Design review of a minibinder against a MarR family regulator

The binder covers a mostly helical surface of a MarR family DNA-binding transcriptional regulator from Oscillospiraceae. One part is a methionine-rich hydrophobic patch with an acidic rim, and the other is a helix mixing charged and small residues. Every structure and outcome here comes from computation, and none has been measured.

Target sequence: MYDFEKMDPRFVAFVNIFICANRLQAIMDSGFEDITAKQWLAVMMIDAFEEPPTLKQISDMSGVTHQSMRQIVDRLIDKGFLEVVPDKKDKRAIRLVKTEAAAHFRTKKAGQDESFVYRMFECLTEEETSVYCKALAKLCDRLAELKKENDA

Starting binder, 91 residues: SDAEEKADNEGLSLVGQAVFELLRKTKNKQLAMVLLFGIFLFIYFSGNEDAAKEWRRLAKRYMEAFDDGDKEEMREVRKQLAKLVKKVMNQ

A model of the two together, with the target as the first chain:
């Protein structure tokens, strides 16, 4: 257990962002038969759009680079979970369409669905979860600002 | 107004109220999309397909209003999203 009185909590929090992301990814990767956690998340993001999105729209939403998202999408196409169609307005752009094979991904164990998110957060009170949600949103905004400064 | 929006959000959980407060305040398009996506996952895992379909229409309206700077439309969509979330909570 970390003793926050003896350590600056910012450094612990900074490191734990990476550790929690890695652990979450490993758990989710082991829970699916046919896809990785990142691939599953990409399909869910595509499914959130009313119309099939472009690669740029998914990349912007996910916060990863266009090159990284392209690699994820290419693997999903290779596996038969996505298809591409031309964008009606910009024939250089493609739109991403889920196939029927992606309608329901099989999990290896029960509880690797909506119940996992609830189980993951059982260690936090509702107040702690609310504060966490607000704090992480502020950090995401700050990281976006720092990114712009670095790219300038 | 803040009082009107607080009233619209009554009945949501503490976390839900936080999400809608963040959505109202953010000027970061990516954060707005992520907040909306969190709402989508909640609705999606509830199994309510009609609510998921309505969410997609509302999310599109919201992001179009966001791009246009149309604060009145954004406010109206947040009101409808909060109502949708409460409906799913009470199913």
């Amino acid at each position: 257990m970390y003793d926050f009185e003896k350590m600056d909590p910012r450094f612990v929090a900074f490191v734990n962002i990476f550790i929690c992301a890695n652990r979450l990814q490993a758990i989710m990767d082991s829970g699916f038969e046919d896809i990785t956690a990142k691939q599953w998340l990409a399909v869910m993001m595509i499914d959130a759009f009313e119309e099939p999105p472009t690669l740029k729209q998914i990349s912007d939403m996910s916060g990863v680079t266009h090159q990284s998202m392209r690699q994820i999408v290419d693997r999903l196409i290779d596996k038969g979970f996505l298809e591409v169609v031309p964008d009606k307005k910009d024939k250089r752009a493609i739109r991403l369409v889920k196939t029927e094979a992606a309608a329901h991904f099989r999990t290896k164990k029960a509880g690797q669905d909506e119940s996992f998110v609830y189980r993951m957060f059982e260690c936090l009170t509702e107040e702690e979860t609310s504060v966490y949600c607000k704090a992480l949103a502020k950090l995401c905004d700050r990281l976006a600002e720092l990114k712009k400064e670095n790219d300038a | 107004s803040d009082a009107e929006e607080k009233a619209d959000n009554e009945g949501l959980s503490l976390v839900g109220q936080a999400v809608f407060e963040l959505l109202r305040k953010t000027k970061n398009k990516q954060l707005a999309m992520v907040l909306l996506f969190g709402i989508f996952l909640f609705i999606y895992f509830s199994g309510n397909e009609d609510a998921a379909k309505e969410w997609r229409r509302l999310a599109k309206r919201y992001m179009e209003a966001f791009d246009d700077g149309d604060k009145e439309e954004m406010r109206e969509v947040r009101k409808q999203l909060a109502k949708l979330v409460k409906k799913v909570m009470n199913q």

The binder's helix 2 lies along the target from Glu126 to Ala137. Its helix 3 covers the patch around target Met44, Met45 and Met61, and its helix 4 meets the rim at Asp47, Glu50 and Glu51. Swaps always name binder residues. Each step is made on the template, the best design so far, and compared with it.

Step 1. L14N+F40I. Binder Leu14 rests against target Glu126, Glu127 and Ser130, with a backbone hydrogen bond to Glu126, while Phe40 covers target Asp47 and Ala48. The pair is predicted to weaken affinity greatly, and the template stays. No reliable placement of the binder emerges. Both swaps shrink a contacting side chain, so lost packing is plausible at either site.

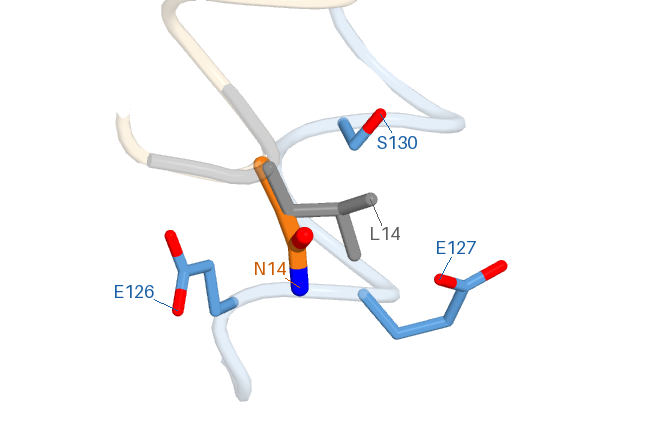
L14N overlaid on the earlier pose by target Glu126, Glu127 and Ser130, with the old side chain gray, the new one orange and target residues blue. In every panel, a dashed line is a polar contact in that particular model; the text goes by what most predictions agree on, which may be fewer bonds.

Step 2. E21V+Q30E+R56A. Binder Glu21 forms a salt bridge with target Lys134, and Gln30 grazes target Asp60 to Gly63. Arg56 pairs with target Asp47 and bonds to its backbone. If tested, this variant should come out far behind the template, and it is dropped. The model cannot dock it convincingly. Removing charge pairs and placing an acid near Asp60 could each contribute.

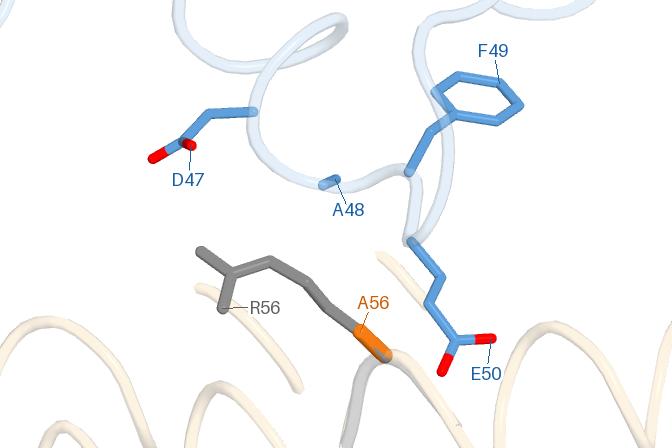
R56A overlaid on the earlier pose beside target Asp47, Ala48, Phe49 and Glu50.

Step 3. N28K+F45Y. Binder Asn28, in a loop, hydrogen-bonds to target Asp141, and Phe45 sits against target Trp40 and Glu114. With these swaps, the modelled complex holds about as before, so the template is unchanged. Lys28 touches Asp141 without the hydrogen bond, while Tyr45 keeps the old contacts and reaches target Asp113. Both look tolerated, though a gain and a loss could be cancelling.

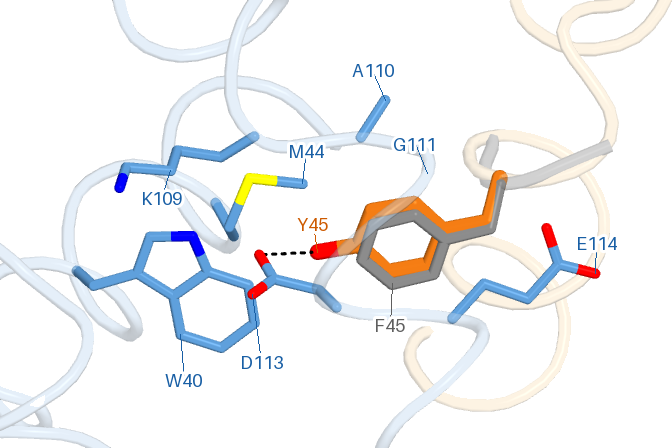
F45Y among target residues including Trp40, Asp113 and Glu114.

Step 4. A18V+F40Q+R57Q. Binder Ala18 lies against target Lys134, Phe40 covers Asp47 and Ala48, and Arg57 only brushes Glu50. Predicted affinity falls steeply, and the swaps are discarded. The binding position becomes uncertain. As in step 1, position 40 loses its ring, which suggests that a flat aromatic face matters there, although valine might also crowd Lys134.

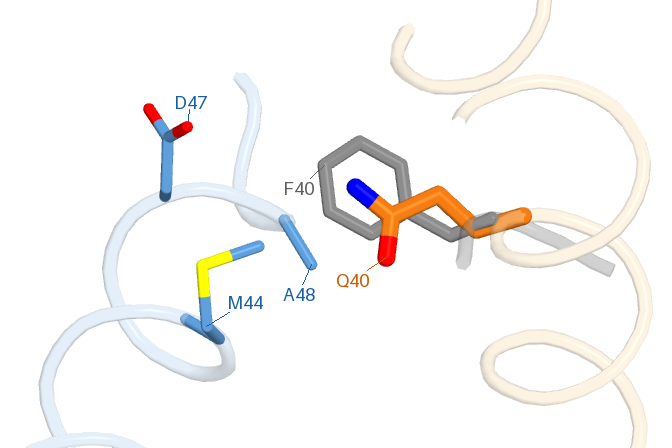
F40Q overlaid on the earlier pose near target Met44, Asp47 and Ala48.

Step 5. L14E+F42H. Binder Leu14 contacts target Glu126, Glu127 and Ser130, and Phe42 is just within reach of target Tyr118. This variant is expected to come out ahead, and it becomes the template. His42 hydrogen-bonds to Tyr118, and binder Arg57 settles against target Glu50. Glu14 still lies along Glu126 and Glu127, despite the like charge close to Glu126. The new bond may outweigh that repulsion, but neither swap is tried alone.

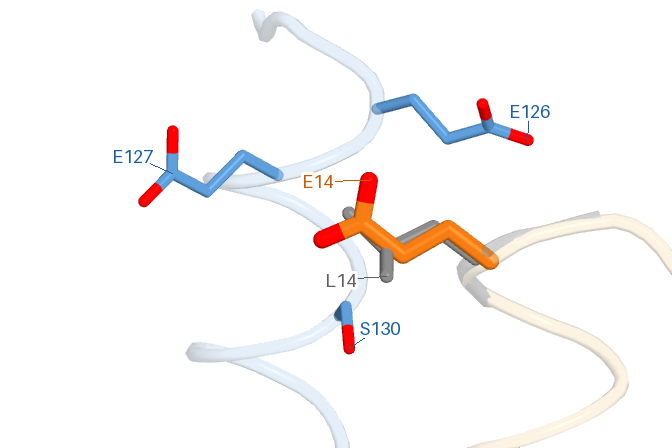
L14E beside target Glu126, Glu127 and Ser130.

Step 6. F37I+F45R. Binder Phe37 nests among target Leu41, Met44, Met45, Ala48 and Met61, while Phe45 meets Trp40, Asp113 and Glu114. Owing to these swaps, the computed complex weakens sharply, and the template stands. No dependable arrangement is found. Isoleucine probably fills the hydrophobic patch poorly, and arginine may be a poor substitute for the ring beside Trp40.

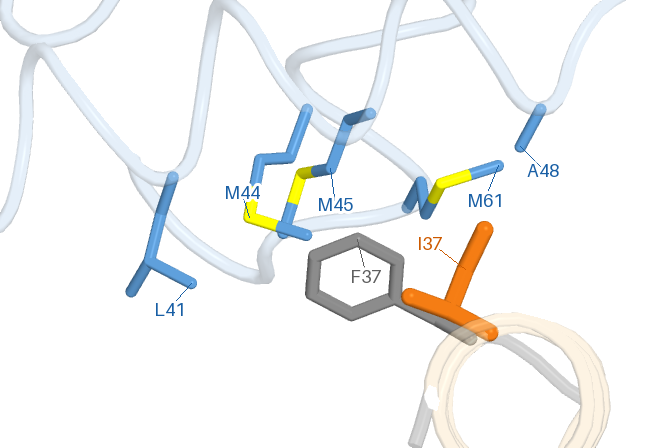
F37I with target Leu41, Met44, Met45, Ala48 and Met61.

Step 7. E14N+Q30K. Binder Glu14 lies along target Glu126 and Glu127, and Gln30 leans on target Met61. The pair lowers predicted affinity and is set aside. Asn14 makes a backbone hydrogen bond to Glu126 but loses Glu127, while Lys30 shifts from Met61 to target Asp60. The charges look more compatible, so reduced packing is the likelier cause.

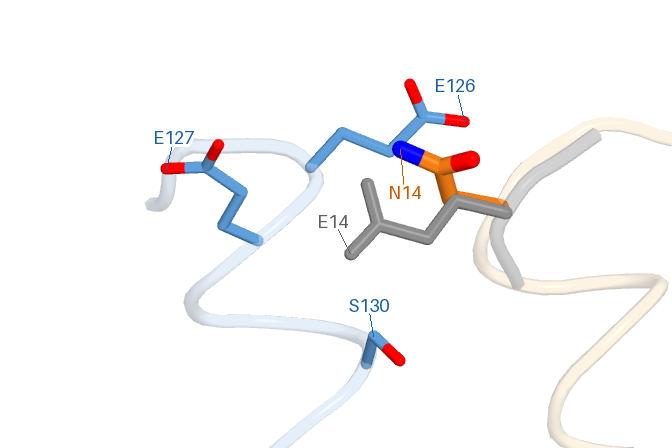
E14N beside target Glu126, Glu127 and Ser130.

Step 8. F40Y+K79R. Binder Phe40 covers target Asp47 and Ala48, whereas Lys79, in helix 5, has no lasting target contact. In a test, this design should finish ahead of the template, and both swaps carry forward. Tyr40 keeps the packing and adds hydrogen bonds to Asp47, including its backbone. The salt bridge from binder Glu21 to target Lys134 also reappears. Arg79 stays off the interface, so a hydroxyl added to a retained ring is the likelier explanation, though it is not isolated.

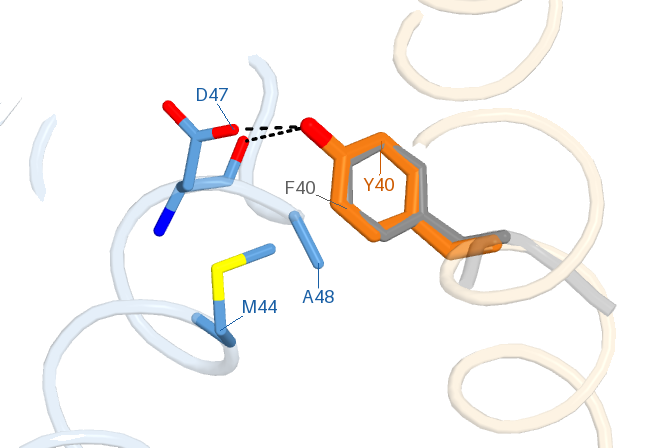
F40Y near target Met44, Asp47 and Ala48.

Step 9. L22K+F37H. Binder Leu22 lies across target Cys133, Lys134 and Ala137, and Phe37 occupies the methionine-rich patch. The complex is predicted to weaken severely, and neither swap is kept. The model finds no convincing fit. Both swaps put polar groups against largely nonpolar surface, and Lys22 would also bring a like charge near Lys134.

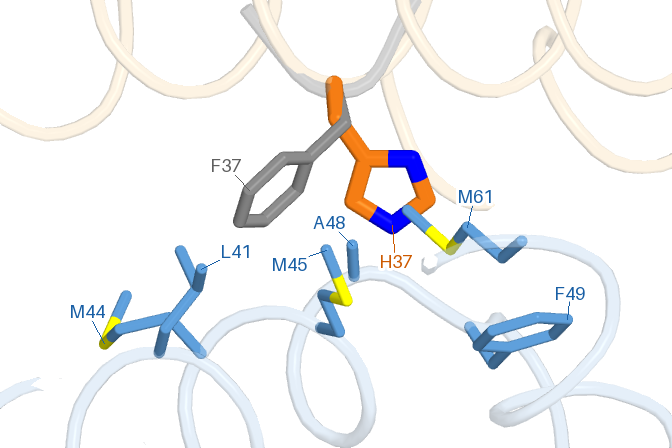
F37H overlaid on the earlier pose by target Leu41, Met44, Met45, Ala48, Phe49 and Met61.

Step 10. E5D+N9V. Binder Glu5 and Asn9, in helix 1, make no persistent contact with the target. The pair leaves predicted affinity about as is, and the template remains. The new residues also stay clear, which probably explains the result. The salt bridge between binder Glu21 and target Lys134 drops out, hinting that it is dispensable.

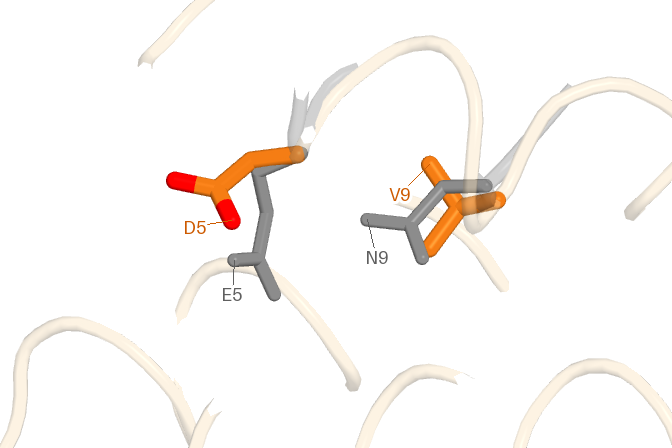
E5D+N9V, with no target residue near enough to be drawn.

Step 11. E14L+A52Q+M89R. Binder Glu14 touches target Glu126, Glu127 and Ser130, while Ala52 and Met89 are off the interface. This variant is expected to trail the template by a wide margin and is dropped. Leu14 reaches only Glu126. Binder Val15 loses target Ser130, and Phe45 loses Asp113. Leucine fits in the starting design, so the other swaps may disturb the binder's fold, though the contacts cannot establish this.

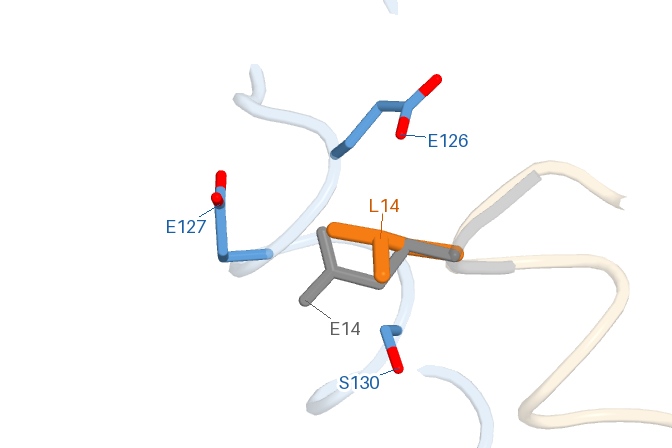
E14L beside target Glu126, Glu127 and Ser130.

Step 12. M33K+F45M. Binder Met33 nestles against target Phe49 and Met61, and Phe45 meets Trp40, Asp113 and Glu114. With this pair, the modelled complex weakens greatly, so the template holds. Lys33 hardly reaches Met61, and binder Gln30 loses that contact. Met45 gains target Val117 but gives up Trp40. A charge at the hydrophobic patch and the loss of aromatic packing are both plausible causes.

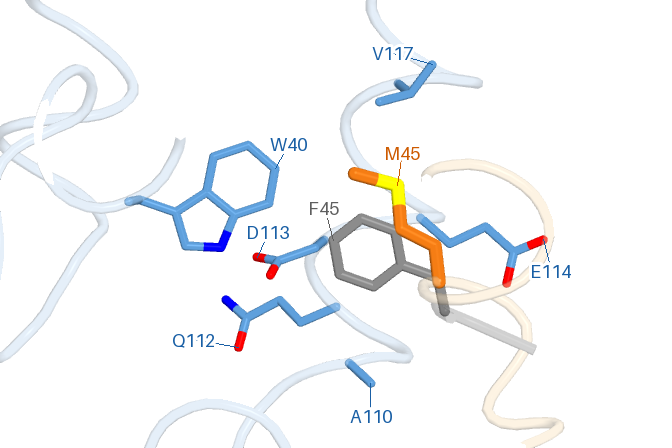
F45M among target residues including Trp40, Asp113, Glu114 and Val117.

Step 13. E14D+L22F. Binder Glu14 spans target Glu126, Glu127 and Ser130, and Leu22 covers Cys133, Lys134 and Ala137. Predicted affinity declines, and the pair is not kept. Asp14 retains only Glu126, backbone bond included. Phe22 touches target Lys134 and Lys138 but leaves Cys133 and Ala137. Aspartate seems too short, and phenylalanine too bulky for leucine's place.

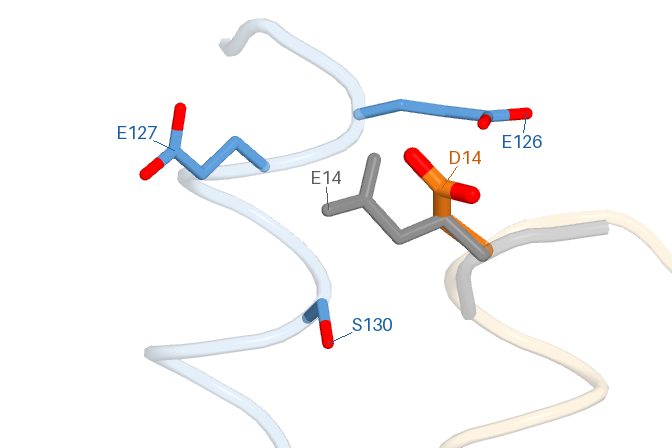
E14D beside target Glu126, Glu127 and Ser130.

Step 14. F37Y+Y44E. Binder Phe37 fills the patch that includes target Met44, and Tyr44 also lies against that methionine. If tested, this variant should land far behind the template, which stays. Its placement on the target is unresolved. A hydroxyl at 37 may lack a partner in these nonpolar surroundings, and glutamate at 44 trades a ring for a charge.

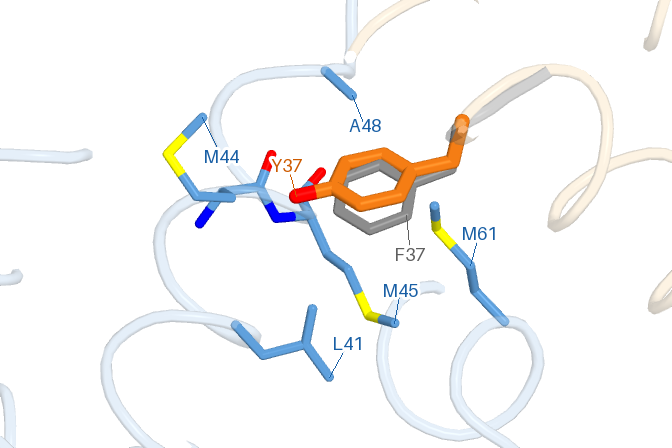
F37Y overlaid on the earlier pose by target Leu41, Met44, Met45, Ala48 and Met61.

Step 15. E14L+H42F+W55F. Binder Glu14 sits close to the like charge of target Glu126, His42 now only skims Glu114 and Tyr118, and Trp55 touches Ala48. Owing to these swaps, the computed complex strengthens, and this becomes the template. Leu14 keeps the backbone bond and the contacts with Glu126, Glu127 and Ser130, without the repulsion. Phe42 grazes Tyr118, Phe55 grazes Ala48, and binder Phe37 loses Ala48. Charge relief may help, but step 11 shows that leucine does not guarantee a gain, and the contacts do not explain any benefit from W55F.

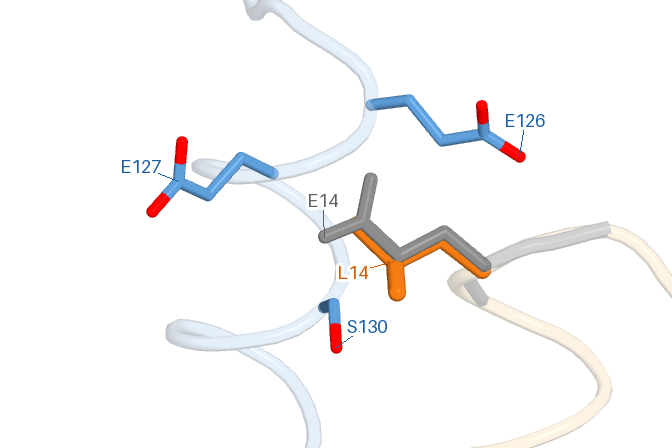
E14L with target Glu126, Glu127 and Ser130.

The best design overall comes from step 15. It is predicted to bind far better than the start, with a confidently modelled interface. Positions 14 and 42 have returned to their original residues, so the net change is F40Y+W55F+K79R.

Final binder: SDAEEKADNEGLSLVGQAVFELLRKTKNKQLAMVLLFGIYLFIYFSGNEDAAKEFRRLAKRYMEAFDDGDKEEMREVRRQLAKLVKKVMNQ

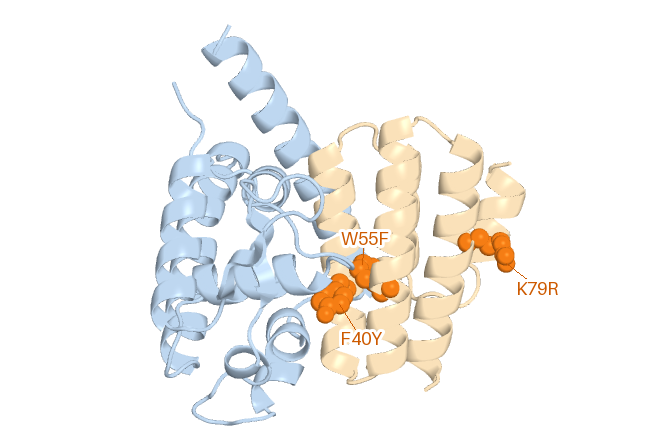
The final complex, with the target pale blue, the binder pale orange and side chains that differ from the start as orange spheres.

The predictions favor a nonpolar center with polar partners at its rim, although swaps always come in groups, so each preference is an inference. On the target's hydrophobic patch, they favor binder Phe37, supported by Met33, Leu41 and Tyr44, with phenylalanine or tyrosine at 45 against target Trp40. At the acidic rim, they favor binder Tyr40 and Arg56 bonding to target Asp47, with Lys60 pairing with Glu51. Along the target helix from Glu126 to Ala137, they favor leucine at binder position 22 and a side chain with enough reach at 14, where leucine or glutamate can serve. The changes to avoid are replacing Phe37, even with tyrosine, removing the ring at 40, 44 or 45, shortening 14, and putting lysine at 22 or 33.